Mutating a minibinder against alkylmercury lyase

The surface of alkylmercury lyase covered by this 63-residue minibinder consisted mostly of loops, which offered a mix of hydrophobic side chains and exposed backbone. The starting design met them mainly with its second and third strands and its helix. All structures here were computed, and each effect on binding was judged from the modelled interface, with nothing measured.

Target sequence: MEITIQSFDGCPNRDLLEQRLAQALNSCGGDVTIAHHSVETPEDAARVGFRGSPTVLIDGVDPFAEGHAFVGLACRVYRTADGPSGSPSVAQLRAAIKDATTGQGEGSAL

Starting binder: NYIRIEIEESEELDMVIVKITMDDGEEFLFGEPAERKDGKFYFDIEKLKYLIKRFLEQYNKKN

In silico complex, binder last:
Amino acid sequence: MEITIQSFDGCPNRDLLEQRLAQALNSCGGDVTIAHHSVETPEDAARVGFRGSPTVLIDGVDPFAEGHAFVGLACRVYRTADGPSGSPSVAQLRAAIKDATTGQGEGSAL
Amino acid sequence: NYIRIEIEESEELDMVIVKITMDDGEEFLFGEPAERKDGKFYFDIEKLKYLIKRFLEQYNKKN
Repeated sequence: MEITIQSFDGCPNRDLLEQRLAQALNSCGGDVTIAHHSVETPEDAARVGFRGSPTVLIDGVDPFAEGHAFVGLACRVYRTADGPSGSPSVAQLRAAIKDATTGQGEGSAL
Repeated sequence: NYIRIEIEESEELDMVIVKITMDDGEEFLFGEPAERKDGKFYFDIEKLKYLIKRFLEQYNKKN
């Protein structure tokens, strides 16, 4: 499993995502590789379809993508059970990781 | 047809949050980094304006 963190320098919530992701992975028994990808310009954001900082991709798939998501060099706001946040919750990250490691492997080819 | 744009300061998240509510009630959120300094809350208004413009252009293209 490869997890990619996309962010821009100066993003106030990159560390929050990293902390929550580490906690979510602590309960995961699989092999995980974490890669970081800096998105620093509007042109790069457009090229890669950047949905805002921070973004987490699991095997190249954004588990929190919405149909009308904004692409741009902005802070991403996640809806969690505790309200708006700068990162998915630990529970949301655990669910996304579990879905990626289950028998739903057909989606990982995309 | 009119949209609603709400701008909210979030000291907790260190950002200004933009909520855009479309005519059909669909809501979108994104933010811009902000900081509190000397009792004042600072953010880049020109970047925020640009981001709102870019959002609206993208939304209109898809619909």

Each mutant was made from and compared with the parent, meaning the best design so far.

E26Y/P33V probably impaired binding severely, as the prediction no longer settled on a pose. In the parent, Glu26 had rested against target His68, and Pro33 against target Phe8, Pro12 and Cys75. Proline's rigid ring may have suited that nonpolar cluster, but either mutation could have been responsible.

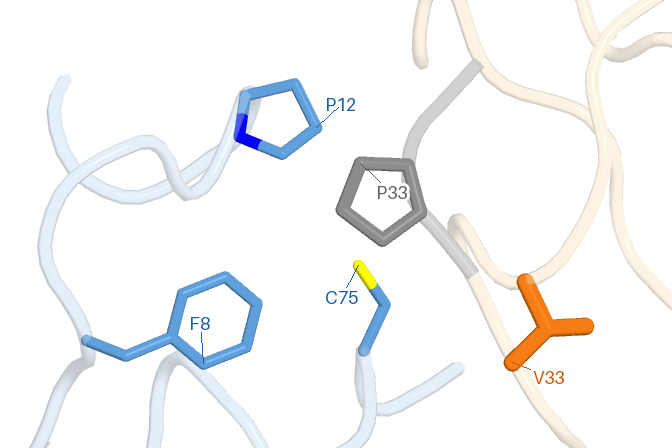
P33V laid onto the parent's pose beside target Phe8, Pro12 and Cys75, with the old side chain gray, the new one orange and target residues blue. Here and below, any dashes link polar atoms that lie close in one sampled model; the discussion ignores those that don't recur across predictions.

The L13Y change seemed to help predicted binding. This loop leucine had touched only target Ser85. Tyrosine reached target Asn13, Leu16 and Gly86 as well, with a hydrogen bond to Ser85 and a backbone hydrogen bond to Asn13. A large ring with a polar tip plausibly suited this partly polar patch. The mutant became the parent.

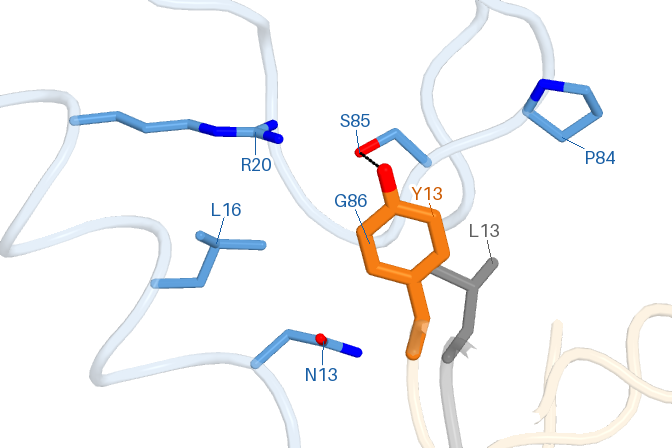
L13Y among target Asn13, Leu16, Ser85 and Gly86.

For E26R/F30Y, the computed consequence was a loss in binding. Glu26 had hydrogen-bonded to target His68, which arginine only grazed. Phe30 had lain against target Phe70 and Ala74, while tyrosine kept only Phe70, perhaps because its hydroxyl fitted poorly there. New contacts from binder Leu29 and Tyr50 apparently did not compensate, and binder Tyr13 lost part of its hold.

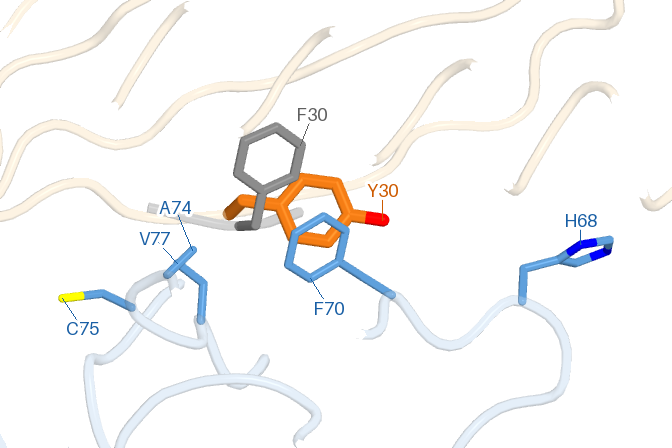
F30Y near target His68, Phe70 and Ala74.

Adding Y13H/M15S/L51G was expected to make binding far weaker, and no reliable complex emerged. All three interface side chains shrank: Tyr13 at its loop patch, Met15 on target Cys75 and Val77, and Leu51 on target Phe70 and Ala74. Lost packing was a likely cause, and glycine may also have loosened the helix.

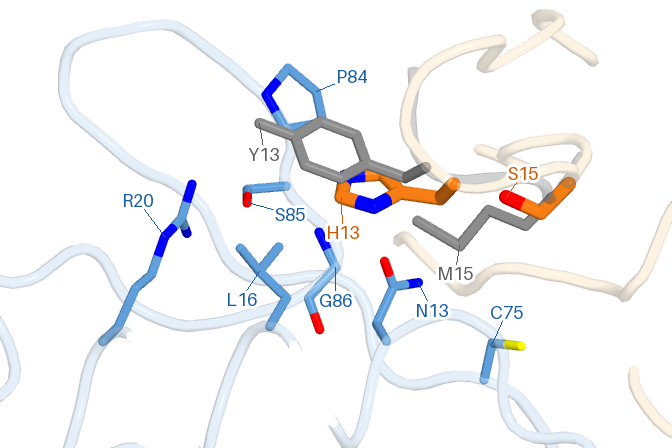
Y13H and M15S laid onto the parent's pose near target Asn13, Leu16, Cys75 and Ser85.

M15L/E26N/L51E probably impaired binding greatly, according to the prediction. Leu15 traded target Val77 for Pro12, and Asn26 scarcely reached target His68. Glu51 only skimmed the Phe70 region where leucine had packed, and binder Arg54 and Gln58 lost that target ring too. A charge beside a hydrophobic patch was a reasonable suspect, though it was not tested alone.

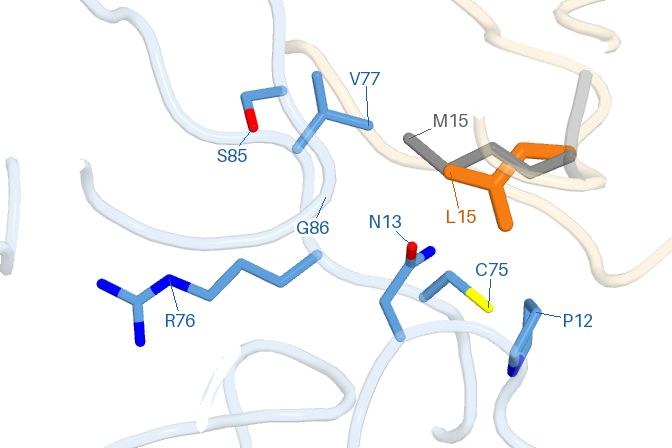
M15L beside target Pro12, Cys75 and Val77.

The D14G/K62N change appeared to help in the model, and both mutations were carried forward. Binder position 14 only brushed target Pro12 before and after, while position 62 moved its glancing contact from target Gly67 and Ala69 to His68. These contacts did not explain the gain.

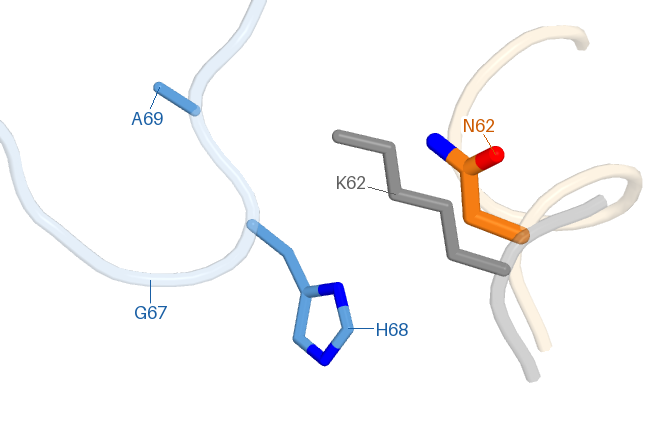
K62N near target Gly67, His68 and Ala69.

With F28H/K47R/R54L, the predicted result was a gain in binding, making this the new parent. Each position kept its partner: His28 lay against target His68, Arg47 hydrogen-bonded to the backbone of target Leu73, and Leu54 met target Phe70. Leucine may have given that ring a more hydrophobic neighbour, but no single mutation could be credited.

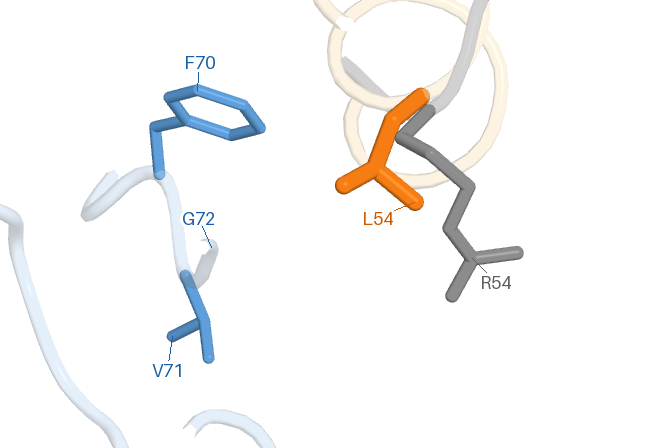
R54L beside target Phe70, Val71 and Gly72.

Adding M15F/L48A/K49I was predicted to weaken binding sharply. Phe15 kept target Cys75 and Val77 and added Asn13 and Gly86, but binder Tyr13 lost its hydrogen bond to target Ser85. Helix positions 48 and 49 had no lasting target contact in either design. The larger ring may have crowded the site, or the helix mutations may have disturbed the fold.

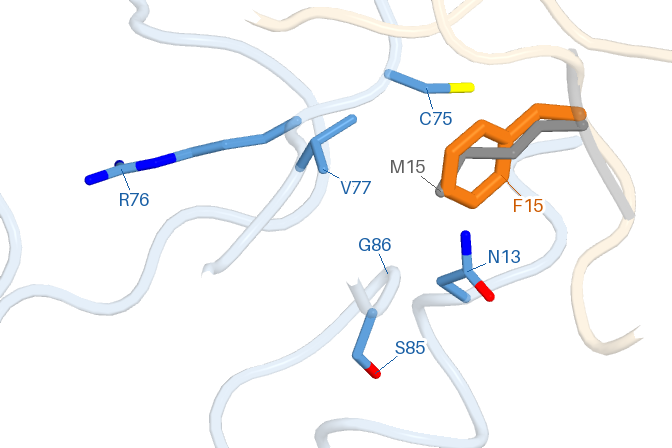
M15F among target Asn13, Cys75, Val77 and Gly86.

E11P probably made little difference to modelled binding. Neither residue at this loop position engaged the target consistently. Binder Leu29 gained a contact with target Pro84 without evident benefit, and the parent was retained.

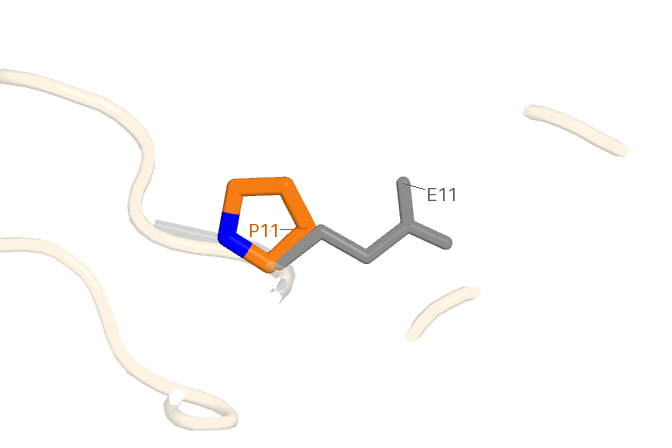
E11P, with no target residue close enough to draw.

The R47V change seemed to hurt predicted binding badly, leaving the binder without a dependable placement. Arginine, like the original lysine, had donated a hydrogen bond to the backbone of target Leu73. Valine's short, nonpolar side chain cannot do that, which suggested that a long donor mattered here.

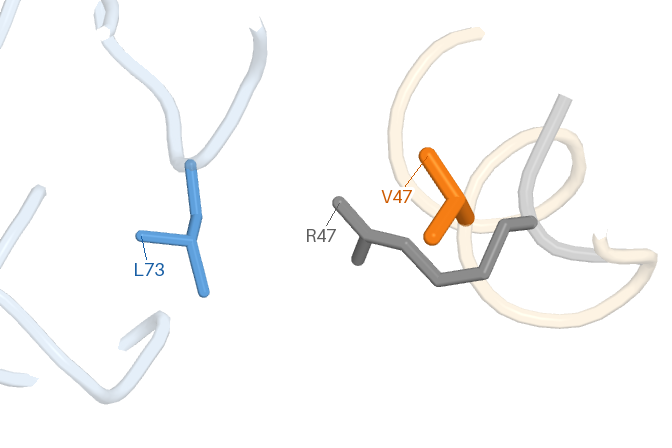
R47V next to target Leu73.

For S10M/Y42V, the computed effect on binding was negligible, and neither mutation was kept. Met10 reached target Pro84, where serine had made no steady contact, while binder Met15 lost target Val77, possibly an even trade. Binder position 42 stayed out of the interface.

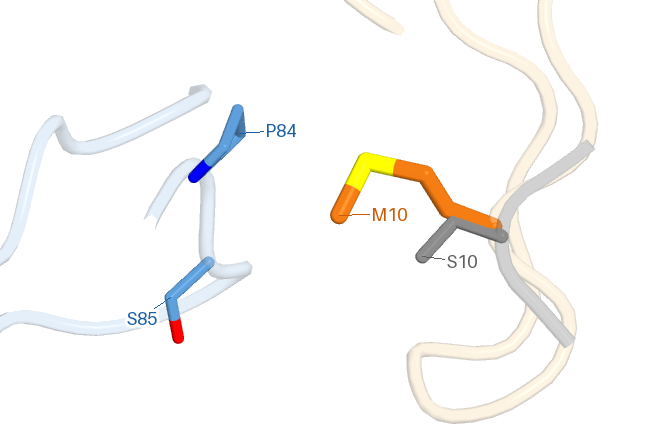
S10M near target Pro84 and Ser85.

Adding E46D was expected to leave binding about the same, so the parent stood. The mutation shortened a helix side chain while preserving its charge, and neither version had a regular partner on the target.

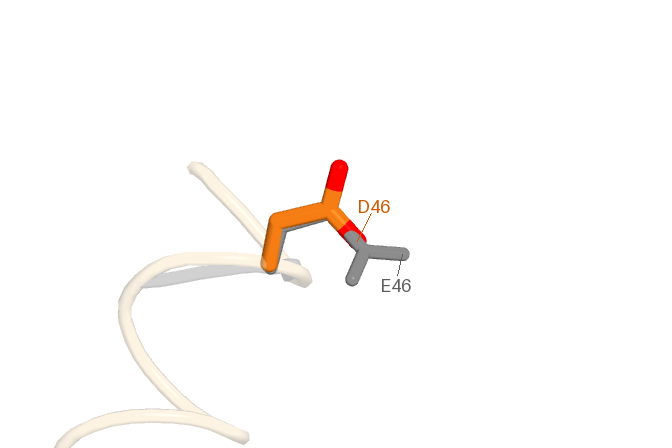
E46D, with no target residue within drawing distance.

L51I probably impaired binding, going by the prediction. Both isomers sat against target Phe70 and Ala74, so the contacts alone gave no explanation. Isoleucine branches closer to the backbone, which may have suited the helix or the local fit less well.

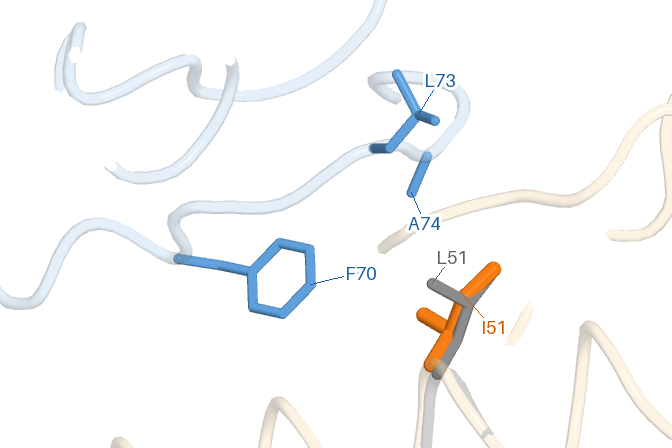
L51I beside target Phe70, Leu73 and Ala74.

The Y13I change appeared to hurt modelled binding a great deal. Isoleucine kept the backbone hydrogen bond to target Asn13 and touched Pro84 and Ser85, but gave up Leu16, Gly86 and the hydrogen bond to Ser85. A salt bridge gained between binder Glu27 and target Arg79 did not rescue it. Hydrophobic bulk apparently could not replace tyrosine's reach and polarity.

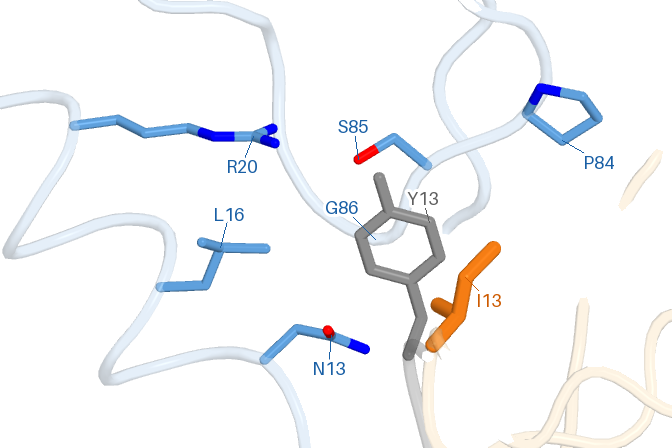
Y13I among target Asn13, Leu16, Pro84 and Ser85.

For L54Y, the predicted consequence was a loss in binding. Tyrosine still met target Phe70, but binder Gln58, a helical turn away, lost its packing against target Phe70 and Val71 and its hydrogen bond to the Val71 backbone. The bulky ring may have displaced that neighbour.

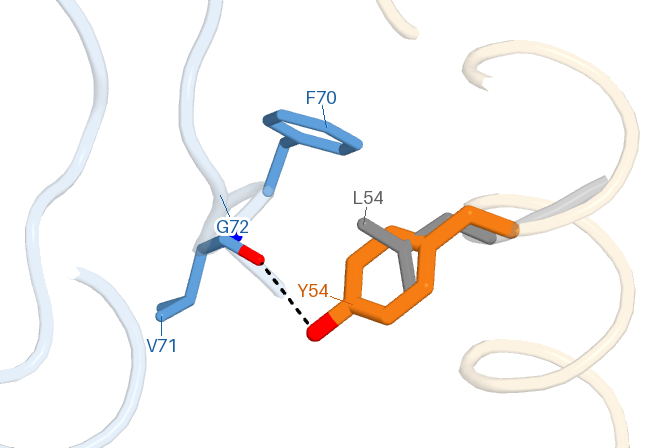
L54Y beside target Phe70, Val71 and Gly72.

Adding E27D/G31R/L51V was expected to make binding much weaker, and the model found no convincing arrangement. Glu27 and Gly31 had made backbone hydrogen bonds with target Arg79 and Cys75, respectively, and Leu51 had covered target Phe70 and Ala74. Arginine may have obstructed the close approach of the backbones, though the two shortened side chains could also have contributed.

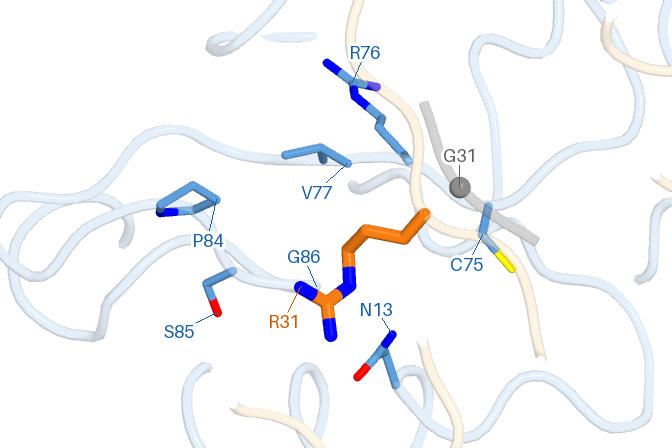
G31R near target Cys75, Arg76, Val77 and Ser85.

G31F probably impaired binding severely in the modelled complex. Phenylalanine preserved glycine's backbone pairing with target Cys75 and added contacts with Arg76, Val77, Ser85 and Gly86. However, the binder shifted, and its Tyr13 lost target Leu16 and the hydrogen bonds to Asn13 and Ser85. Making room for the ring seemed to cost more than it returned.

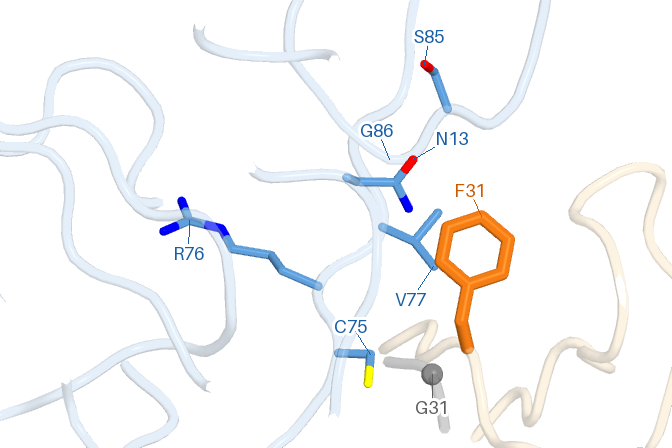
G31F among target Cys75, Arg76, Val77, Ser85 and Gly86.

The best design overall carried L13Y/D14G/F28H/K47R/R54L/K62N. It was predicted to bind far better than the starting binder, and its interface was modelled with confidence.

Final binder: NYIRIEIEESEEYGMVIVKITMDDGEEHLFGEPAERKDGKFYFDIERLKYLIKLFLEQYNKNN

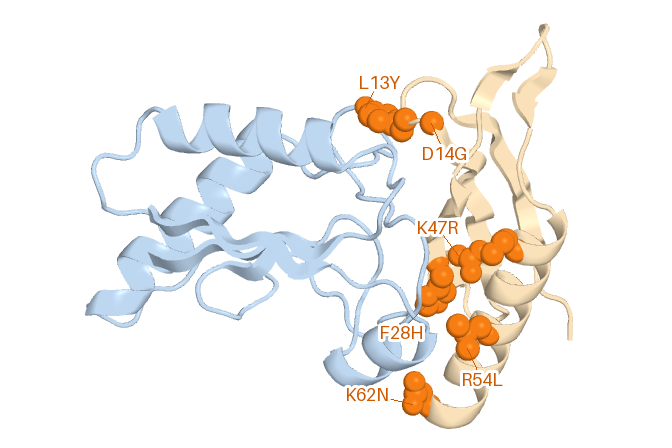
The final complex, with the target pale blue, the binder pale orange and side chains that differ from the start as orange spheres.

The predictions favored a binder strand lying close along the target's loop, with backbone hydrogen bonds from Glu27 to target Arg79 and from Gly31 to target Cys75. Nonpolar side chains surrounded it: Met15, Ile17 and Leu29 on target Val77, and Pro33 on target Phe8 and Pro12. Binder Phe30, Leu51, Leu54 and Phe55 gathered around target Phe70, with His28 on nearby target His68. The favored polar anchors were tyrosine at binder position 13, reaching target Leu16 and Ser85, and long donors at 47 and 58 for the backbone of target Leu73 and Val71.

The single mutants argued against bulk at binder position 31, a large ring at 54, and side chains branched near the backbone at 13, 47 and 51. Less directly, the combined mutants cautioned against charge at 51 and against replacing Met15, Phe30 or Pro33. Extra contacts brought no predicted benefit when they came at the expense of the existing anchors.